Tyr60 sits midway along a helix of our target, a bacterial PadR family transcriptional regulator, offering a broad aromatic ring to anything that docks there. Around it lie the greasy side chains of Tyr37, Ile40 and Met56, and farther out the positive charges of Lys44, Lys68 and Arg85.

The target sequence: MLEKVKEKLRKVLKEVSMNKSDLVVLGFLRRKSMYGYEIIQWLKTHHMDEWADVKMPSVYKAMQRLEKKEYISGEKVTEGNNPPRTVFSITEKGKEFLLEMLEYFMVKSENPHDFWIGICFLNQGFTKGKFLQILTDRKQKMKEHLKCHKQHFEQMKSTEKWKLMPFYIKTLMKMGTKMNAIEIESLDELKKEAENKENEIFFIKED

The starting design, a 78-residue minibinder: MRKLTKEQKEQLKEIAKELYKSIKDLDKYIEENGDDVSEDKKEELWEKQNMYAFIQEILENGIELDDDEIEFLLSMVD

The predicted pose of the binder on its target:
Amino acid sequence: MLEKVKEKLRKVLKEVSMNKSDLVVLGFLRRKSMYGYEIIQWLKTHHMDEWADVKMPSVYKAMQRLEKKEYISGEKVTEGNNPPRTVFSITEKGKEFLLEMLEYFMVKSENPHDFWIGICFLNQGFTKGKFLQILTDRKQKMKEHLKCHKQHFEQMKSTEKWKLMPFYIKTLMKMGTKMNAIEIESLDELKKEAENKENEIFFIKED
Amino acid sequence: MRKLTKEQKEQLKEIAKELYKSIKDLDKYIEENGDDVSEDKKEELWEKQNMYAFIQEILENGIELDDDEIEFLLSMVD
């Protein structure tokens, strides 16, 4: 009984700490070990400081946080008279946390921008089956949002308040519906591409 | 996005020198006090080593940064 409460509390605390900079650092290090400056360089090469708003200060803080929690490890490397450098590697604990973060960002998060960040790390060892499951879960969530959004929109249109609604709010409501529909369409395209034989190389084998 | 100016590079080099000195003082303190050293002091050393290494890597590799990132580096030790 007490152990179940402690476990639930640990899960909630972990989800509260779901941080996009942590995801990015773990995602890059899942691919290969890197020096700290290389993580920053890859961030900029992928323009994640622009479209994802993930910048060096948050990445530096994420690296320290992740190392303190043992999701990554730092090894000091010395070459001759040069100052020592630190090579960071993801740990097994970090790999497990990365999978939990991907589930959160791609399915559970209410921020559609989080799905975009998560998809960048597809090649982090997902099987085709796991990826298709994520797409199914995400699509179901988006269809539920679209349904609720359409129902709310129709209810508002039938009220006298609609006539008093500012034009920019009306436009924003229409934009929200369009964005949901576009995401559903994109999820269908992702599913089609995941089932394409030419793309099998991007997934690990299923047992 | 831009490379660090000569003045900014010199400021970072000075910060790195102060970090190195502080690291050496902490190394000596920890060696002299062995088991009596608090976890706060060990964490301080770890943090300063990370700051030092990161600044040196930025200086050596000429990474382009925006103004907010440059300000972060220059104020990182405080």
């Amino acid at each position: 009984m007490l152990e179940k409460v402690k476990e639930k509390l640990r899960k909630v605390l972990k989800e509260v700490s779901m941080n996009k900079s942590d995801l990015v650092v773990l995602g890059f290090l899942r691919r290969k070990s890197m020096y700290g400056y290389e993580i920053i360089q890859w961030l900029k090469t992928h323009h994640m400081d622009e479209w994802a708003d993930v910048k060096m200060p948050s990445v530096y803080k994420a690296m320290q946080r992740l190392e303190k929690k043992e999701y990554i490890s730092g090894e000091k490397v010395t070459e001759g008279n040069n100052p020592p450098r630190t090579v960071f590697s993801i740990t097994e604990k970090g790999k497990e946390f990365l999978l939990e973060m991907l589930e959160y960002f791609m399915v559970k998060s209410e921020n559609p921008h989080d799905f975009w960040i998560g998809i960048c790390f597809l090649n982090q060892g997902f099987t085709k089956g796991k990826f298709l499951q994520i797409l199914t879960d995400r699509k179901q969530k988006m269809k539920e949002h679209l349904k609720c959004h359409k129902q709310h929109f129709e209810q508002m249109k039938s009220t006298e308040k609609w006539k008093l609604m500012p034009f920019y709010i009306k436009t924003l409501m229409k934009m929200g519906t369009k964005m949901n529909a576009i995401e559903i369409e994109s999820l269908d395209e992702l599913k089609k591409e995941a089932e394409n034989k030419e793309n099998e190389i991007f997934f690990i084998k299923e047992d | 996005m831009r490379k660090l100016t000569k003045e900014q590079k010199e400021q970072l080099k000075e910060i790195a020198k102060e970090l190195y000195k502080s690291i050496k003082d902490l190394d000596k303190y920890i060696e002299e006090n062995g088991d009596d050293v608090s976890e706060d002091k060990k964490e301080e050393l770890w943090e300063k080593q990370n700051m030092y290494a990161f600044i040196q890597e930025i200086l050596e590799n000429g990474i382009e940064l925006d103004d907010d990132e440059i300000e972060f580096l220059l104020s990182m030790v405080d």

The binder meets this surface mainly with its second helix, its third helix and the loop between them. A script picks the edits and makes them in the best design so far, the parent sequence. All structures and binding effects here are computed estimates that only experiments could confirm.

The first variant combines E69W and F72L in the binder's third helix. Glu69 forms a salt bridge with the target's Lys44, lies against Met56 and hydrogen bonds to its backbone, while Phe72 covers the target's Met56, Pro57 and Tyr60. The pair probably leaves the binder holding on far less tightly, and the parent sequence stays. No reliable docked arrangement emerges. Either the lost charge or the reshaped hydrophobic surface could be responsible.

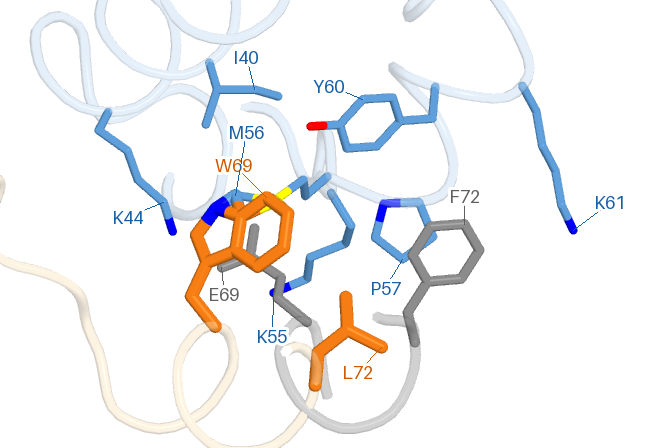
E69W and F72L near the target's Lys44, Met56, Pro57 and Tyr60, with old side chains in gray, new ones in orange and target residues in blue. These views use one predicted model apiece and draw its polar contacts as dashes; the text goes by what most predictions agree on, which may be fewer bonds.

E69A trims that same glutamate, the partner of the target's Lys44 and Met56, to a methyl group. If you make this edit, predicted binding drops sharply, so it is discarded. Again the binder finds no convincing placement. Since alanine adds no bulk, the likely cause is the loss of what glutamate supplies.

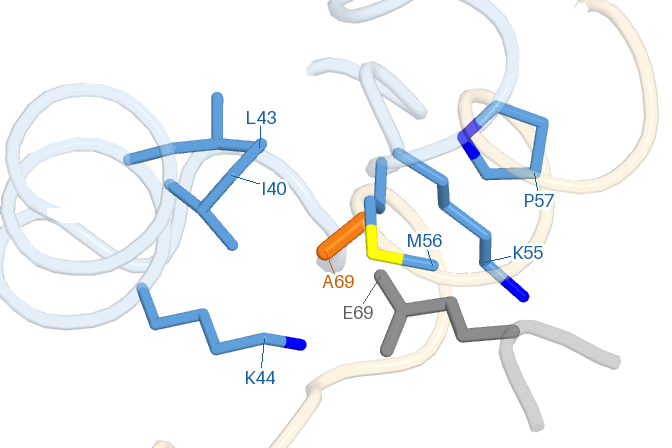
E69A laid onto the earlier design's pose, near the target's Lys44, Met56 and Pro57.

Next come A53E and I63M. Ala53, in the binder's second helix, only grazes the target's Pro84 and Thr86, and Ile63, in the loop, rests on the target's Tyr37 and Lys44. The bottom line is improved predicted binding, and this becomes the parent sequence. Glu53 pairs with the target's Lys76, lies along Arg85 and Thr86, and hydrogen bonds to both the backbone and side chain of Thr86. The binder's Met63 keeps the old contacts and adds the target's Ile40 and Gln41. Both longer side chains seem to reach unused surface, so the credit cannot be divided.

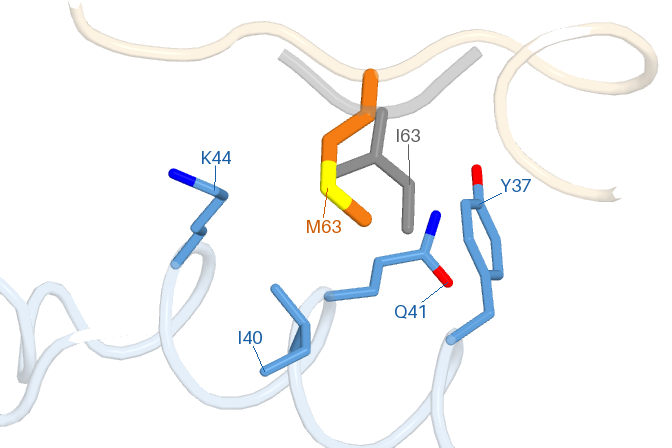
I63M beside the target's Tyr37, Ile40, Gln41 and Lys44.

E53F puts an aromatic ring in place of the glutamate that now engages the target's Lys76, Arg85 and Thr86. Under this edit, computed affinity falls steeply, and Glu53 stays. The model gives no trustworthy complex. Phenylalanine is bulky and cannot accept those hydrogen bonds, which plausibly makes it a poor match for this polar strand.

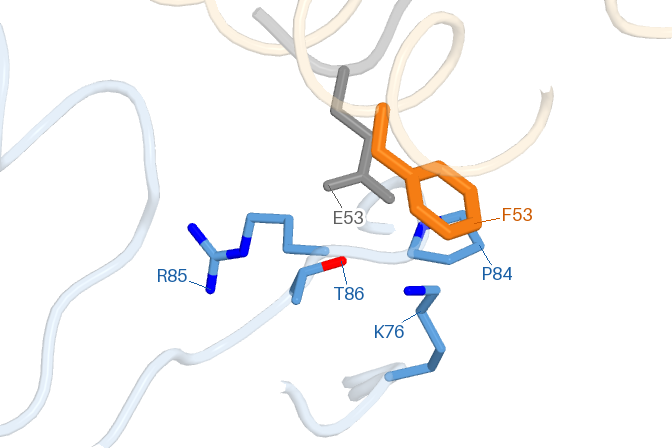
E53F near the target's Lys76, Pro84, Arg85 and Thr86.

Q8E changes a glutamine in the binder's first helix that has no lasting contact with the target. The variant is predicted to gain affinity, and it becomes the parent sequence. Glu8 makes no lasting contact either. Elsewhere, the binder's Asp66 picks up a salt bridge to the target's Lys55, while its Glu53 loses the one to Lys76. The contacts do not explain this gain.

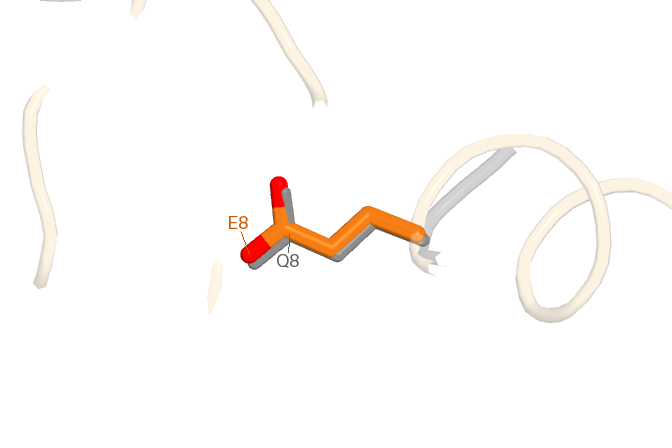
Q8E, with no target residue close enough to be drawn.

E69D keeps the negative charge but shortens the binder side chain that meets the target's Lys44 and Met56. Introduced into the parent sequence, it produces a large loss in modelled binding and is dropped. Asp69 still touches both partners, though it sits near the like charge of the target's Asp49. Meanwhile the binder's Met63 loses the target's Ile40 and Lys44, and its Gly62 loses a backbone hydrogen bond to Tyr37. Charge alone appears insufficient: glutamate's reach may let the salt bridge form without disturbing the neighboring loop.

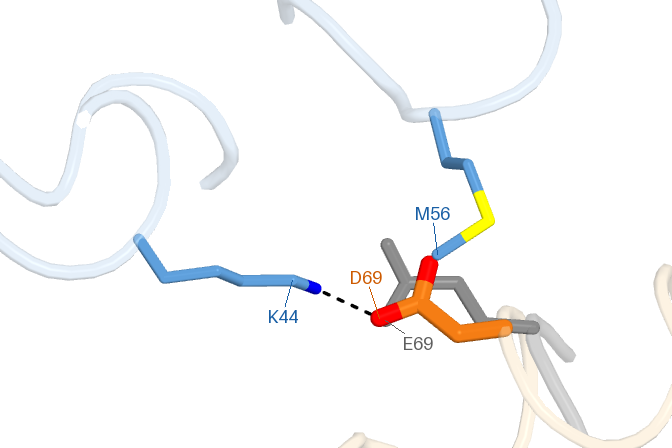
E69D beside the target's Lys44 and Met56.

E47D and E57Y both fall in the binder's second helix. Glu47 just brushes the target's Gln64, while Glu57 lies against the target's Tyr37 and Arg85 and forms a salt bridge with the arginine. Together they probably leave binding much weaker, and neither is kept. Asp47 hydrogen bonds to the target's Gln64 and makes a backbone hydrogen bond with Tyr60. Tyr57 stays on the target's Tyr37 and hydrogen bonds to Gln41, but abandons Arg85. That broken charge pair is a reasonable suspect, though neither edit is tested alone.

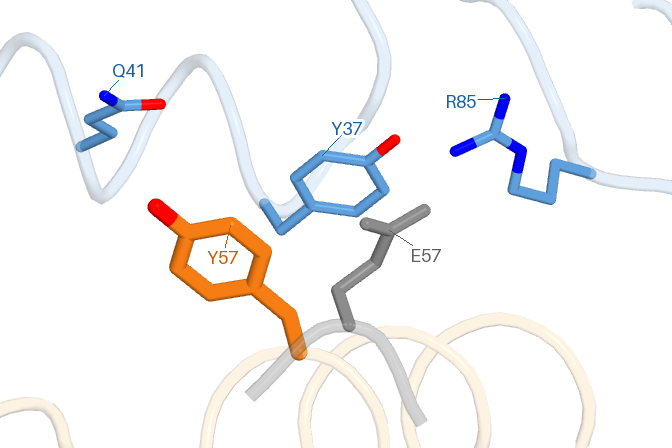
E57Y among the target's Tyr37, Gln41 and Arg85.

F72W enlarges the binder ring that rests on the target's Met56 and Pro57. If you make this edit, predicted binding stays about where it is, and the parent sequence keeps Phe72. Tryptophan touches the same residues, which suggests there is room for a larger ring but little for it to gain.

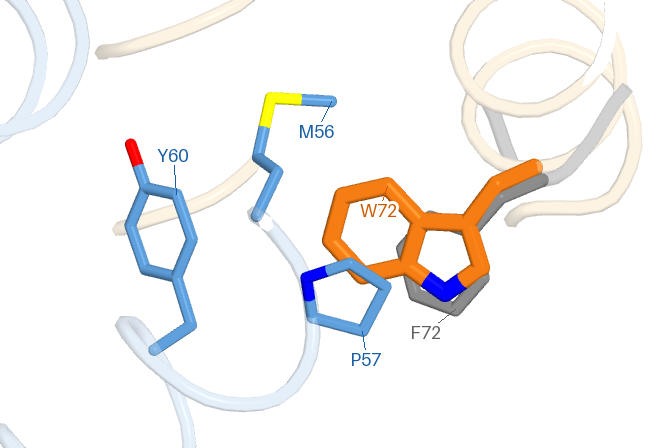
F72W near the target's Met56, Pro57 and Tyr60.

E43D and F54L each shrink a side chain on the binder's second helix. Glu43 has a salt bridge to the target's Lys68 and a backbone hydrogen bond with Gln64, and Phe54 nestles among the target's Tyr37, Ile40, Met56 and Tyr60. The bottom line is better computed binding, and both edits carry forward. Asp43 holds on to the same partners. Leu54 gives up Ile40 but keeps the rest, and the binder's Ile58 and Asn61 settle onto the target's Tyr37. Smaller side chains may let the helix seat more closely, though either edit could be behind the gain.

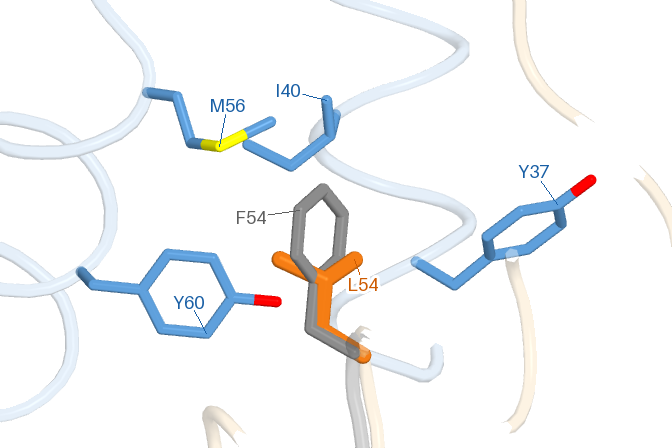
F54L among the target's Tyr37, Ile40, Met56 and Tyr60.

D43E and M63I return two binder positions to their starting residues. Asp43 currently bonds with the target's Gln64 and Lys68, and the binder's Met63 spans the target's Tyr37, Ile40 and Lys44. Under these edits, expected affinity plunges, and the parent sequence stands. Glu43 now only skims its partners, and Ile63 hardly touches even the target's Gln41. The binder's Ile58, Asn61 and Gly62 all let go of the target's Tyr37. Isoleucine, branched close to the backbone, may fit this spot less well than flexible methionine, but the edit at 43 could contribute too.

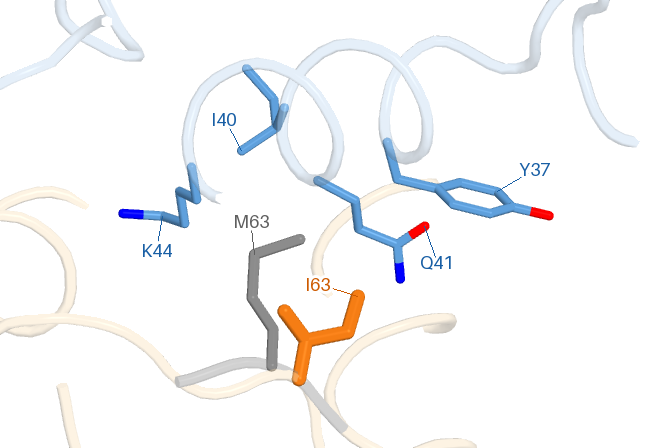
M63I near the target's Tyr37, Ile40, Gln41 and Lys44.

N50E and M63L change the binder's Asn50, which leans on the target's Tyr60, and the loop methionine lying across the target's Tyr37, Ile40 and Lys44. This variant is predicted to lose affinity and is set aside. Glu50 keeps Tyr60, adds the target's Phe88 and hydrogen bonds to Thr86. Leu63 retains Tyr37 and Lys44 but misses Ile40. That would fit a need for methionine's length, although Glu50 cannot be ruled out as the cause.

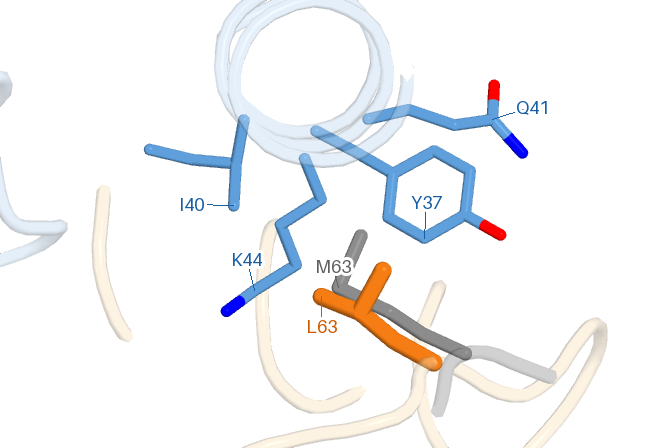
M63L near the target's Tyr37, Ile40, Gln41 and Lys44.

Q49M replaces a binder glutamine in only glancing contact with the target's Lys76 and Pro84. Introduced into the parent sequence, it produces essentially no change in predicted binding, so Gln49 remains. Met49 does lie against Lys76, but a contact with a flexible lysine at the rim is probably worth little.

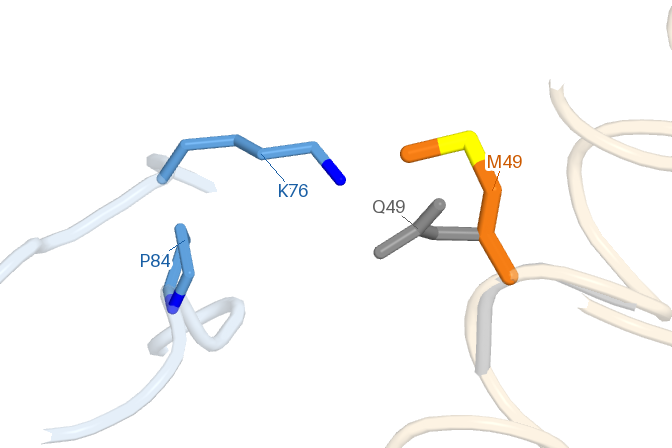
Q49M near the target's Lys76 and Pro84.

W46K swaps out a binder tryptophan that spreads over the target's Tyr60, Met63, Gln64 and Phe88 and hydrogen bonds to Glu67. The edit probably leaves the binder gripping far more weakly, and Trp46 is retained. Lys46 scarcely reaches the target's Glu67, despite the opposite charge, and the binder's Asn50 and Leu54 lose the target's Tyr60. A slender, charged chain apparently cannot replace a flat ring that both covers hydrophobic surface and donates a hydrogen bond.

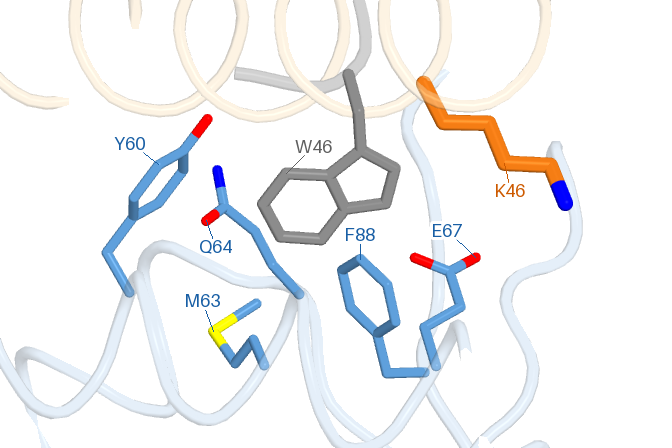
W46K near the target's Tyr60, Met63, Gln64, Glu67 and Phe88.

E53Q and F72S act on separate parts of the interface. The binder's Glu53 rests on the target's Arg85 and hydrogen bonds to Thr86, and its Phe72 covers the target's Met56 and Pro57. If you make both edits, modelled binding goes down a long way, so neither survives. Gln53 hydrogen bonds to the backbone of the target's Pro84 and Thr86 but loses the threonine side chain, and the binder's Glu57 loses its salt bridge to Arg85. Ser72 has no steady contact at all. Both the neutralized acid and the missing ring are plausible causes.

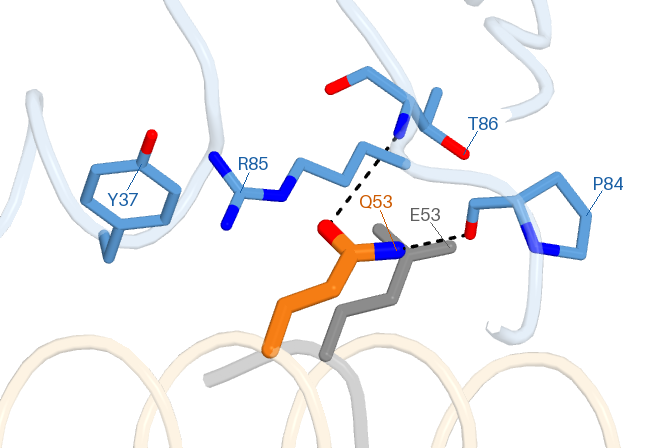
E53Q near the target's Tyr37, Pro84, Arg85 and Thr86.

E39M and L54M place two methionines on the binder's second helix. Glu39 sits at the fringe of the target's Lys68, and Leu54 fits among the target's Tyr37, Met56 and Tyr60. The bottom line is much poorer predicted binding, and the parent sequence is unchanged. Met39 stays at the fringe. Met54 picks up the target's Gly36 and Ile40 but leaves Met56, and the binder's Trp46 slips off Tyr60. Methionine may shift the packing around that tyrosine, though the lost charge near Lys68 could also matter.

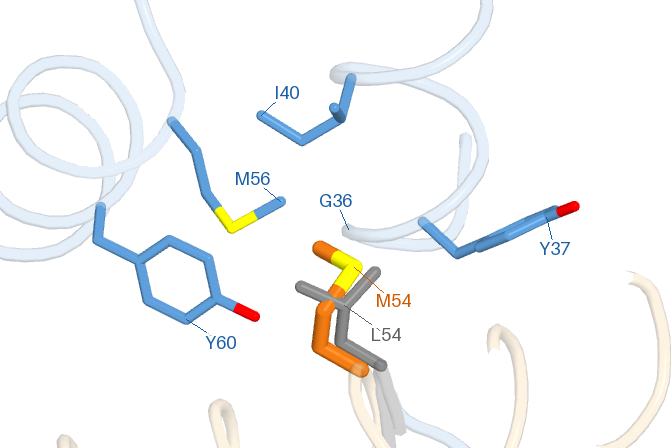
L54M among the target's Gly36, Tyr37, Ile40, Met56 and Tyr60.

The best design overall carries Q8E, E43D, A53E, F54L and I63M. It is predicted to bind far better than the starting design, with a confidently modelled interface.

Its sequence: MRKLTKEEKEQLKEIAKELYKSIKDLDKYIEENGDDVSEDKKDELWEKQNMYELIQEILENGMELDDDEIEFLLSMVD

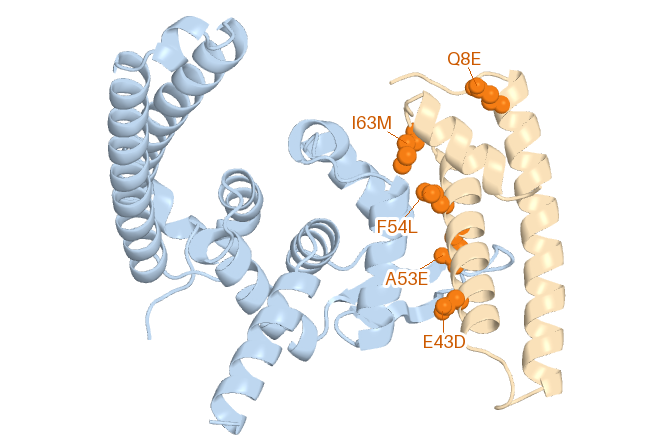
The whole final complex, with the target in pale blue, the binder in pale orange and side chains that differ from the start as orange spheres.

For this target, the predictions favor a closely fitted hydrophobic center. That means tryptophan at binder position 46, against the target's Tyr60 and Phe88; a compact leucine at 54, among Tyr37, Met56 and Tyr60; a flexible methionine at 63, across Tyr37, Ile40 and Lys44; and an aromatic ring at 72, over Met56 and Pro57.

Around that center, they favor acids of suitable length: the binder's Glu69 for the target's Lys44, Glu53 for Thr86, Glu57 for Arg85 and Asp43 for Gln64 and Lys68. The evidence is firmest at positions 46, 53 and 69, where single edits test it, while the other preferences rest largely on paired edits. Glu8 is also favored, for no evident reason at the interface.

The predictions argue against shortening or removing Glu69, putting phenylalanine at 53 or trading Trp46 for lysine, and more tentatively against branched side chains at 63. A bigger ring at 72 or a greasier residue at 49 is expected to add little.